The target was a bacterial transferase hexapeptide repeat protein from Coprobacillaceae.

Target sequence: MPILKSACGSCEKGVTIGKQCTISGIKNIKIGKNSSIGGRALILCTRAKLIIGNYVMIGPQVSIITGDHKIDTIGKYMVNVSDDEKVPENDLPVVIEDDVWIGANSTILKGVTIGEGSVVAAGSVVTKNVPAYTIVGGVPAKIIKNRFTDDELKKHRKLKNFKN

Starting nanobody, numbered sequentially: QVQLQESGGGLVQPGGSLRLSCAASGSDIERSNVGWYRQAPGKQREPVAISYRIGETVYAEPVKGRFTISRDNAQNKVYLQMNSLKPEDTAVYYCWLQNTYTGKESWGQGTQVTVSS

Computed backbone of the complex, before any changes:
């Protein structure tokens, strides 16, 4: 734990990282305060940054991948396509905003912003941005419902801001 | 409806500078990821610089150290300062906004930047 925290690009106070995680590109990881990554996570962010906000709970066995491979090069096996041949769209940051809960065994792909206060149900594959204060799930993940009614959300945001 | 209006494009010599401006209406940039994309003739639109709502800024590799994105939340504007311009920077530059609350993306109409002798 201390070695992983000291090697990451930025780790705020109260961060925990579970056991047996596989992390490539640890210098590209920024983690806000009081956020956690569950055990056996697979984090591949050599190609683009992983930016995690505050009070984020990432469940066990979550995969986060900020890179991709070019698949449309004529005359080459995909393994032989060099980094110089990639398009910018292949490698895009993943951003997880504050108060997000990512359920166990979910996969988060390049270029996704997971909005504040949202929930990713366990076992989901997130390929598109997730709106704030929504619950998504499935393969590919789709909106299931909102966490709050409009009135509850207004009250929630007012109270949360006062505690800051 | 969210509207994005770019300005500041034009013709400039190699090594020169330009500053692009994007005025947003219908959405607060403070609640959004904002940025600039560009599209050269015959190429796909590509990200250039993105300022994330949570405070991180990301640049495409070819522009690192030369371009700077910034925000003015009070005036609801996004800027791209482009220094040390190269012919390869020639493209239409698009302002981009993603409201992180709704998940919706919005695009400007684009402004042409031409770097040529």
């Amino acid at each position: 734990m201390p070695i992983l925290k000291s090697a990451c690009g930025s780790c705020e106070k109260g961060v925990t990282i579970g056991k047996q995680c596989t992390i490539s590109g640890i210098k590209n990881i920024k983690i806000g305060k009081n956020s956690s990554i569950g055990g056996r996570a697979l984090i591949l962010c050599t190609r683009a940054k992983l930016i995690i906000g505050n009070y984020v709970m990432i469940g066990p066995q979550v995969s986060i991948i900020t890179g991709d491979h070019k698949i449309d090069t004529i005359g080459k096996y995909m393994v032989n396509v060099s980094d110089d041949e990639k398009v910018p769209e292949n490698d895009l940051p993943v951003v997880i905003e504050d108060d997000v809960w990512i359920g166990a065994n979910s996969t988060i792909l390049k270029g996704v912003t997971i909005g504040e206060g949202s929930v990713v149900a366990a076992g989901s594959v997130v390929t598109k941005n997730v709106p704030a204060y929504t619950i998504v799930g499935g393969v590919p993940a789709k909106i299931i419902k909102n966490r709050f009614t409009d009135d509850e959300l207004k009250k929630h945001r007012k109270l949360k801001n006062f505690k800051n | 409806q969210v509207q994005l209006q770019e300005s500041g494009g034009g013709l400039v010599q190699p090594g020169g500078s330009l500053r692009l401006s994007c005025a947003a209406s219908g959405s607060d940039i403070e609640r959004s990821n904002v940025g600039w994309y560009r599209q050269a003739p015959g190429k796909q639109r590509e990200p250039v610089a993105i300022s994330y709502r949570i405070g991180e800024t990301v640049y495409a590799e070819p522009v690192k150290g030369r371009f700077t994105i910034s925000r003015d939340n009070a005036q609801n504007k996004v800027y791209l300062q482009m220094n040390s311009l190269k012919p390869e920077d020639t493209a239409v530059y698009y302002c981009w906004l993603q409201n992180t609350y709704t998940g919706k993306e919005s695009w400007g109409q684009g402004t042409q930047v031409t770097v040529s002798s």

All structures and binding changes described here were predicted computationally rather than measured.

## Round 1: Glu56Gln

In the binder's CDR2, Glu56Gln replaced a glutamate that formed salt bridges with target Lys30 and Lys49 and lay against Lys30 and Ile51. In the prediction, the substitution appeared highly detrimental to binding. No reliable complex emerged, probably because a neutral amide cannot balance two lysines. The starting nanobody remained the best design so far.

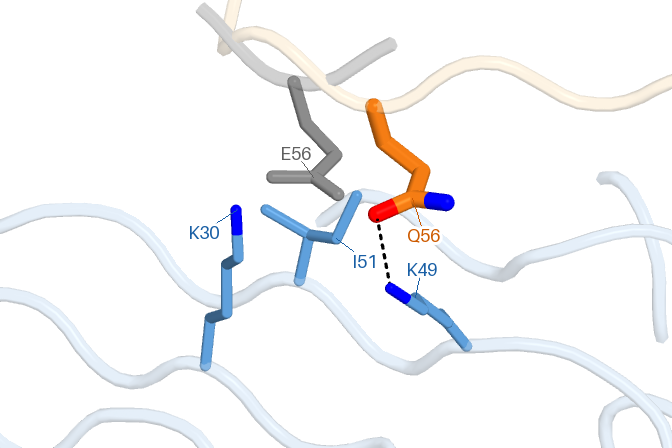
Glu56Gln with target Lys30, Lys49 and Ile51; close-ups show the old side chain in gray, the new in orange and target residues in blue. Here and below, any dashes link polar atoms that lie close in one sampled model; the text follows the consensus of the predictions, so the two can differ.

## Round 2: Ile54Leu/Thr100His

Ile54Leu/Thr100His altered CDR2 and CDR3. Ile54 had contacted target Ile51, Val95 and Glu97, while Thr100 touched Glu97 and shared a backbone hydrogen bond with Ala132. Together, the changes sharply decreased the binder's predicted affinity. The variant could not be placed with confidence, and neither substitution could be singled out as the cause.

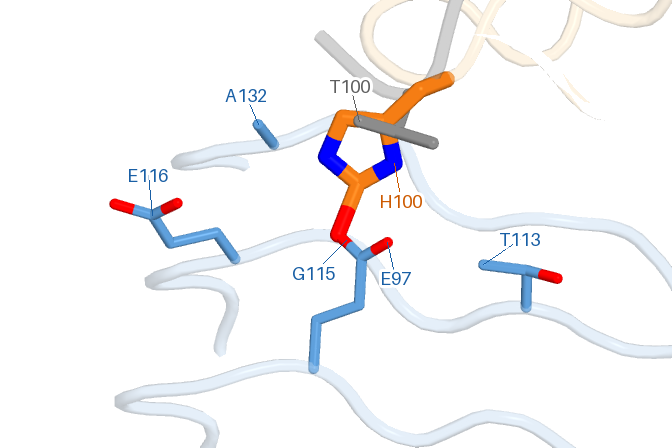
Thr100His with target Glu97, Glu116 and Ala132.

## Round 3: Arg53Thr

Arg53Thr exchanged the CDR2 arginine that formed salt bridges with target Glu97 and Glu116. The variant was expected to bind far less tightly than the best design so far. Its binding mode was uncertain; threonine presumably lacked both the reach and the charge to engage the acidic pair.

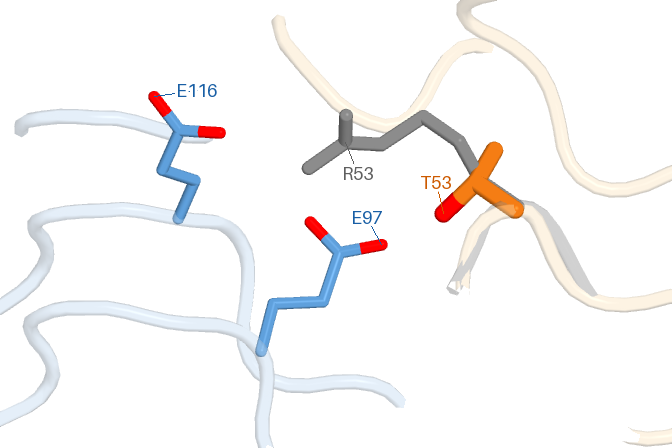
Arg53Thr overlaid on the earlier pose, with target Glu97 and Glu116.

## Round 4: Tyr52Leu/Val58Leu

Tyr52Leu/Val58Leu changed two CDR2 residues that rested on target Pro93, with Tyr52 also meeting Val95. The computed verdict on binding was strongly unfavorable, and no dependable interface was obtained. Losing a flat ring against the proline may have mattered, although the two effects were not separated.

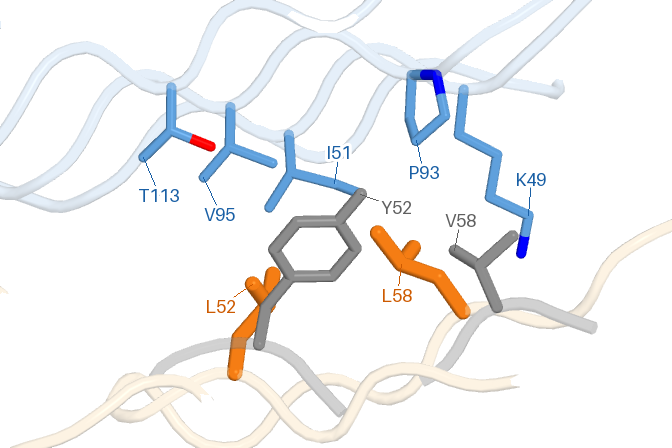
Tyr52Leu/Val58Leu with target Ile51, Pro93 and Val95.

## Round 5: Asn33Lys

In CDR1, Asn33Lys replaced a hydrogen-bonding partner of target Thr113. Judged against the best design so far, it conferred greatly diminished predicted binding. The model settled on no clear orientation, perhaps because a long, charged side chain could not reproduce the close polar contact of a short amide.

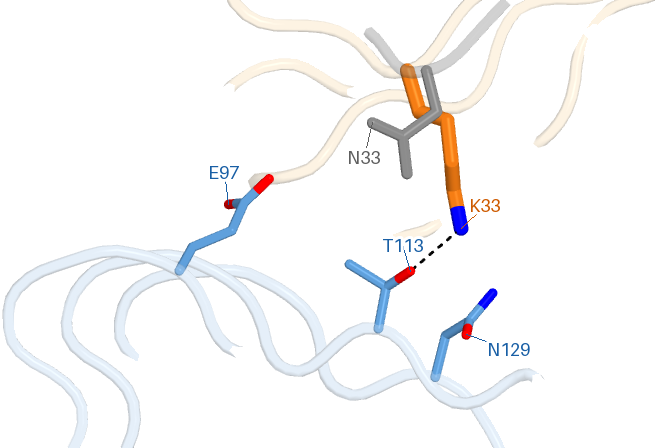
Asn33Lys with target Glu97, Thr113 and Asn129.

## Round 6: Tyr101Leu

Tyr101Leu exchanged a CDR3 tyrosine that lay against target Ala132, Tyr133 and Arg157, hydrogen-bonding to Arg157 and, backbone to backbone, to Ala132. The substitution appeared severely detrimental to modelled binding. New contacts could not be assigned, but leucine likely covered too little of the surface spanned by the aromatic ring.

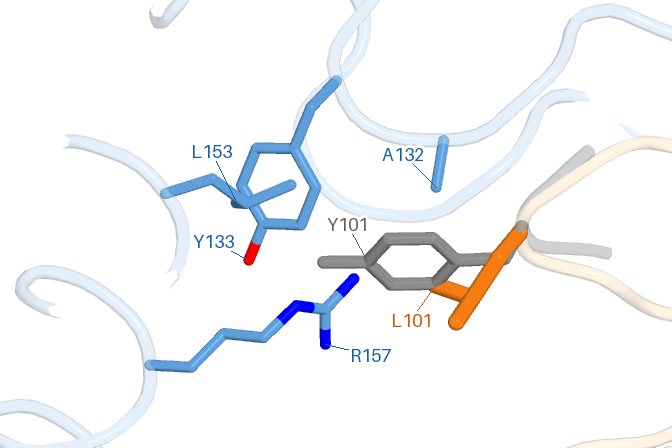
Tyr101Leu with target Ala132, Tyr133, Leu153 and Arg157.

## Round 7: Ile54Glu

Ile54Glu introduced a carboxylate where the CDR2 isoleucine met target Ile51, Val95 and Glu97. This change greatly lowered the binder's computed affinity and left no credible complex. A negative charge was plausibly ill suited to both the hydrophobic residues and the neighboring target glutamate.

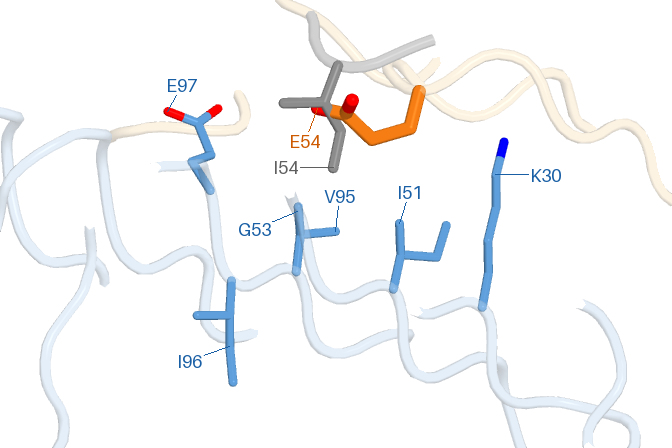
Ile54Glu with target Ile51, Val95 and Glu97.

## Round 8: Thr100Arg

Thr100Arg replaced the CDR3 threonine that touched target Glu97 and bonded to the Ala132 backbone. The variant was predicted to bind much more weakly than the best design so far. Its placement was unresolved. Although arginine could in principle pair with Glu97, the site may have had room only for a small residue.

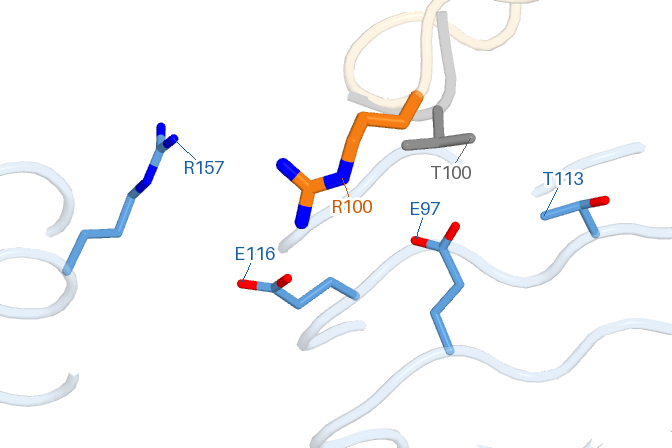
Thr100Arg overlaid on the earlier pose, with target Glu97, Glu116 and Arg157.

## Round 9: Ile54Leu

Ile54Leu was next tested alone, at the CDR2 contact with target Ile51, Val95 and Glu97. The predicted effect on binding was very unfavorable, with no trustworthy bound structure. This substitution was thus sufficient for a loss like that in round 2. Because the two residues are hydrophobic isomers, the site probably depended on the branching of isoleucine.

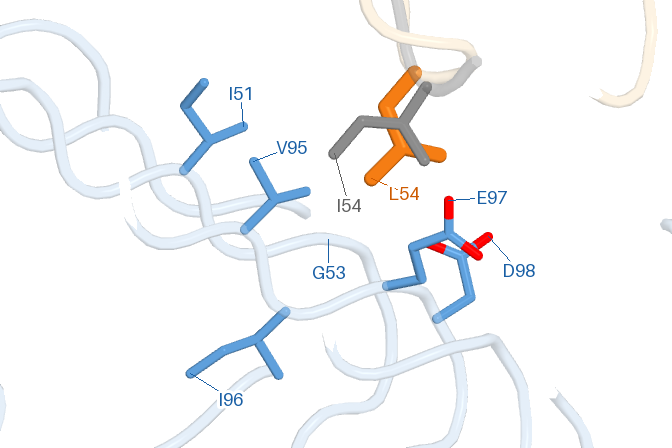
Ile54Leu with target Ile51, Val95 and Glu97.

## Round 10: Tyr52Ser

Tyr52Ser put a small polar residue where the CDR2 tyrosine covered target Pro93 and Val95. Relative to the best design so far, it conferred much poorer modelled binding. No well-defined interface remained, suggesting that a hydroxyl group without the ring could not serve this nonpolar patch.

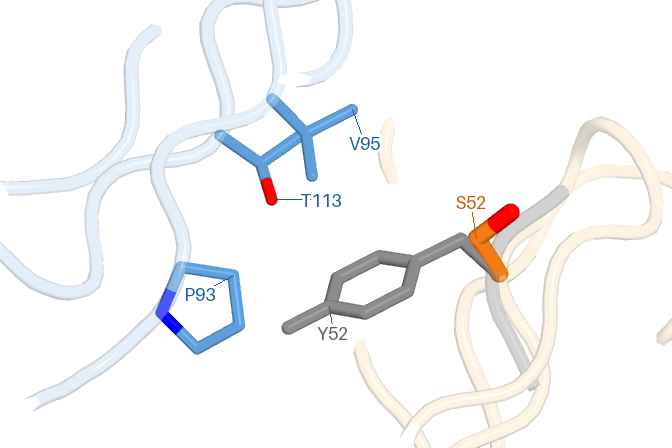
Tyr52Ser overlaid on the earlier pose, with target Pro93, Val95 and Thr113.

## Round 11: Gln98Arg

In CDR3, Gln98Arg replaced a glutamine hydrogen-bonded to target Asn129. The substitution appeared strongly detrimental to predicted binding. The bound geometry was unreliable, but the added length and charge of arginine may have been difficult to accommodate there.

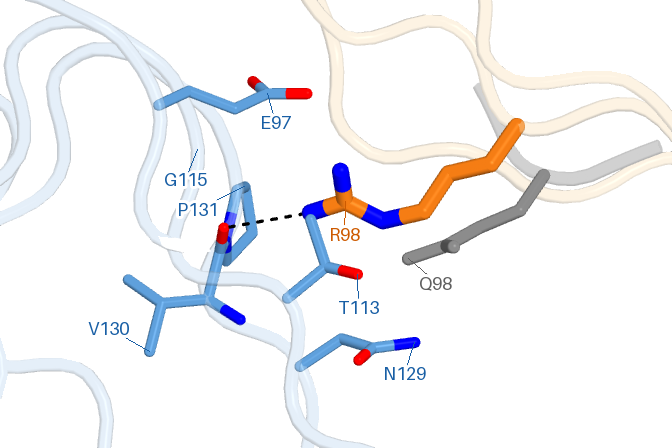
Gln98Arg with target Thr113, Asn129 and Pro131.

## Round 12: Arg53Asn/Ile54Asn

Arg53Asn/Ile54Asn altered adjacent CDR2 residues, the first paired with target Glu97 and Glu116 and the second seated against Ile51, Val95 and Glu97. The double change steeply reduced the binder's expected affinity, and no convincing complex was found. Loss of both charge pairing and hydrophobic contact was a likely cause, though their shares were unknown.

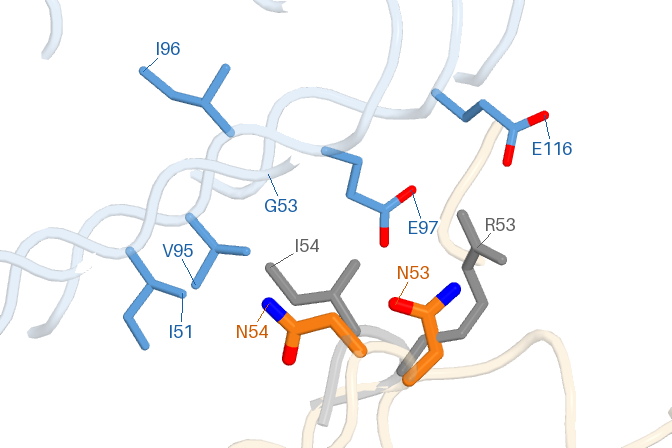
Arg53Asn/Ile54Asn overlaid on the earlier pose, with target Ile51, Val95, Glu97 and Glu116.

## Round 13: Tyr52Phe/Thr57Asp

Tyr52Phe/Thr57Asp also lay in CDR2, where Tyr52 contacted target Pro93 and Val95 and Thr57 only grazed Lys49. The variant was expected to bind far less tightly than the best design so far. Its contacts could not be established, leaving open whether the missing tyrosine hydroxyl, the new charge or both were responsible.

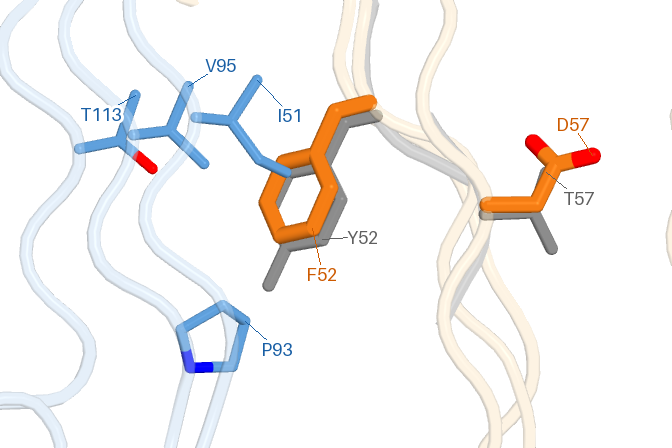
Tyr52Phe/Thr57Asp with target Ile51, Pro93, Val95 and Thr113.

## Round 14: Arg53His

Arg53His placed an imidazole at the CDR2 position that bridged target Glu97 and Glu116. The modelled verdict on binding was heavily unfavorable, and the nanobody had no assured position on the target. Histidine, shorter and mostly uncharged at neutral pH, probably could not sustain the salt bridges.

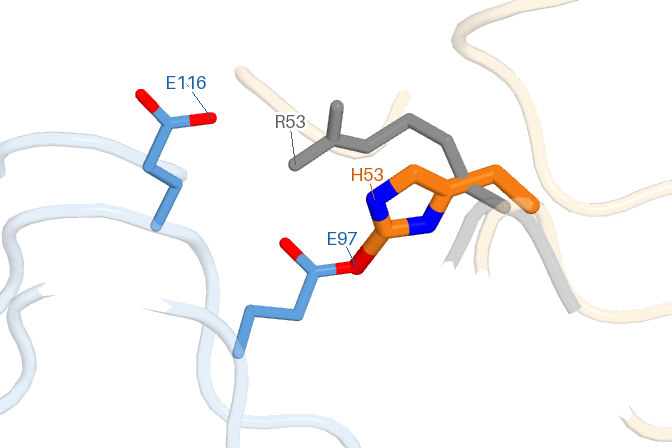
Arg53His with target Glu97 and Glu116.

## Round 15: Gln98Leu

Gln98Leu, still made on the starting nanobody, exchanged the CDR3 amide that hydrogen-bonded to target Asn129. Judged against the best design so far, it conferred improved predicted binding and was carried forward. Leucine gave up the hydrogen bond and nestled against target Thr113 and Asn129. Taken with round 11, this suggested that a compact nonpolar fit was worth more here than polar bonding.

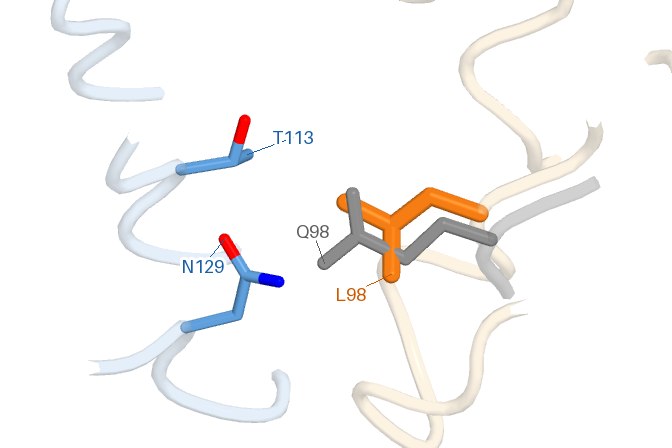
Gln98Leu with target Thr113 and Asn129.

## Round 16: Glu56Tyr

Glu56Tyr replaced the CDR2 glutamate that paired with target Lys30 and Lys49 and touched Ile51. The substitution appeared detrimental to computed binding and was not kept. Tyrosine lay against the same residues but formed no salt bridges. As with glutamine in round 1, the missing negative charge was the likely reason.

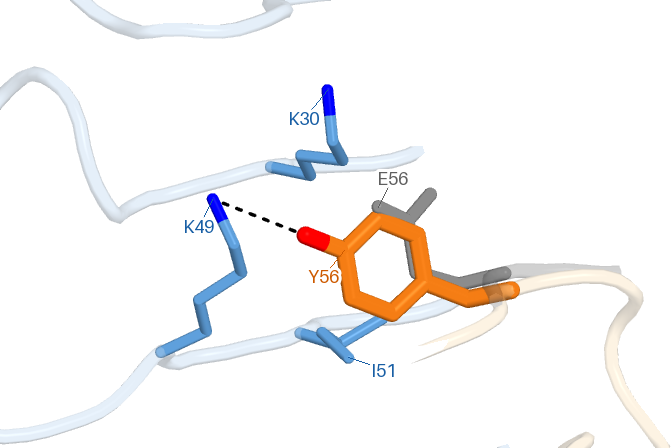
Glu56Tyr with target Lys30, Lys49 and Ile51.

## Round 17: Tyr101Trp/Gly103Ala

Tyr101Trp/Gly103Ala enlarged two CDR3 residues. Tyr101 had contacted target Ala132, Tyr133 and Arg157, with hydrogen bonds to Arg157 and the Ala132 backbone, whereas Gly103 merely brushed Asn129 and Pro131. The combined change increased the binder's predicted affinity, and both substitutions joined Gln98Leu.

Trp101 lost the hydrogen bond to Arg157 but kept the other contacts and reached target Leu153. Ala103 settled against target Asn129, Val130 and Pro131. Broader nonpolar contact probably explained the gain, which could not be assigned to either substitution alone.

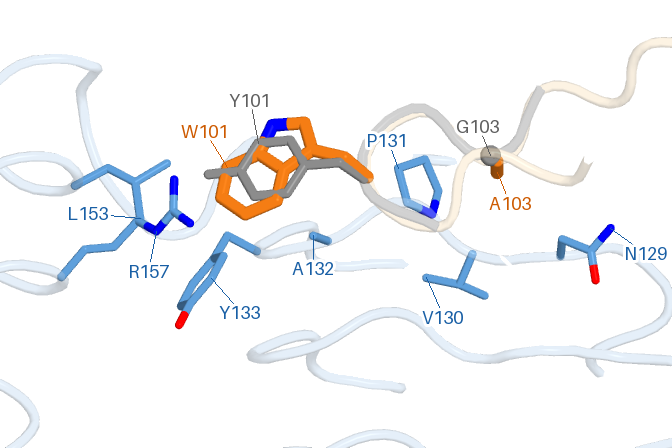
Tyr101Trp/Gly103Ala with target Asn129, Pro131, Tyr133, Leu153 and Arg157.

## Round 18: Val58Tyr

Val58Tyr replaced a CDR2 valine that, in the best design so far, made only glancing contact with target Lys49 and Ile51. The variant was expected to bind more tightly than that design and was retained.

Tyr58 lay against target Leu92 and Pro93. In the binder's framework, Pro47 gained contacts with target Glu89 and Leu92, and Ala60 with target Pro88, while binder Tyr52 lost contact with target Ile51. The larger ring may have filled space beside this target loop and drawn the framework closer.

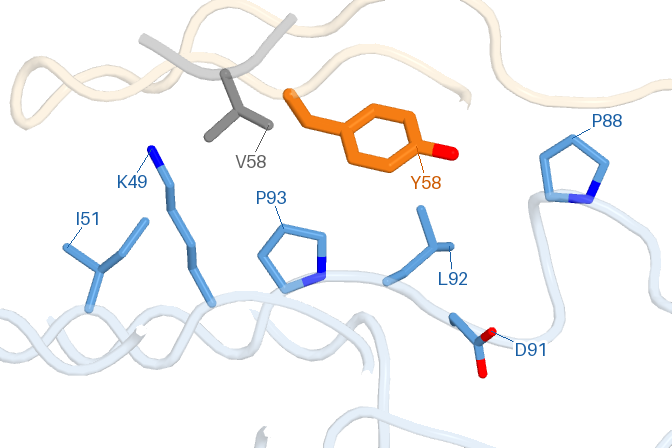
Val58Tyr with target Lys49, Ile51, Leu92 and Pro93.

## Final design and target preferences

The best design overall carried Val58Tyr/Gln98Leu/Tyr101Trp/Gly103Ala. It was predicted to bind far better than the starting nanobody, and its interface was modelled with confidence.

Final sequence: QVQLQESGGGLVQPGGSLRLSCAASGSDIERSNVGWYRQAPGKQREPVAISYRIGETYYAEPVKGRFTISRDNAQNKVYLQMNSLKPEDTAVYYCWLLNTWTAKESWGQGTQVTVSS

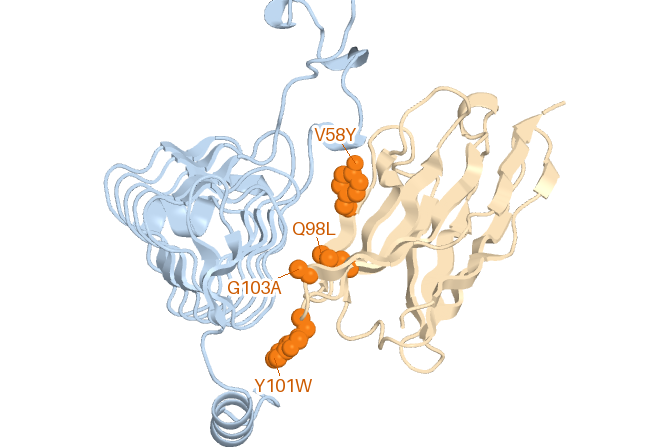
The whole final complex, with the target in pale blue, the binder in pale orange and side chains that differ from the start as orange spheres.

The predictions favored a CDR2 that matched both the charges and the shape of the target. Binder Arg53 supplied a long, positive side chain for target Glu97 and Glu116, and binder Glu56 a negative one for Lys30 and Lys49. The β-branched Ile54 fitted against target Ile51 and Val95, while the rings of Tyr52 and Tyr58 together covered target Leu92, Pro93 and Val95.

In CDR3, they favored a compact hydrophobic Leu98 against target Asn129 and a small polar Thr100 beside target Glu97, to which it hydrogen-bonded in the final model. The large aromatic Trp101 and small Ala103 were favored as a pair, facing target Pro131, Ala132, Tyr133, Leu153 and Arg157. The short amide of CDR1 Asn33 served target Thr113, and framework Glu46, Pro47 and Ala60, which were never varied, rested around target Pro88.

The models argued against neutralizing binder position 53 or 56, placing long cationic residues at 33, 98 or 100, removing the ring at 52 or 101, and replacing Ile54, even with leucine. The predicted gains came from designs that preserved the salt bridges and added close nonpolar contact elsewhere in the interface.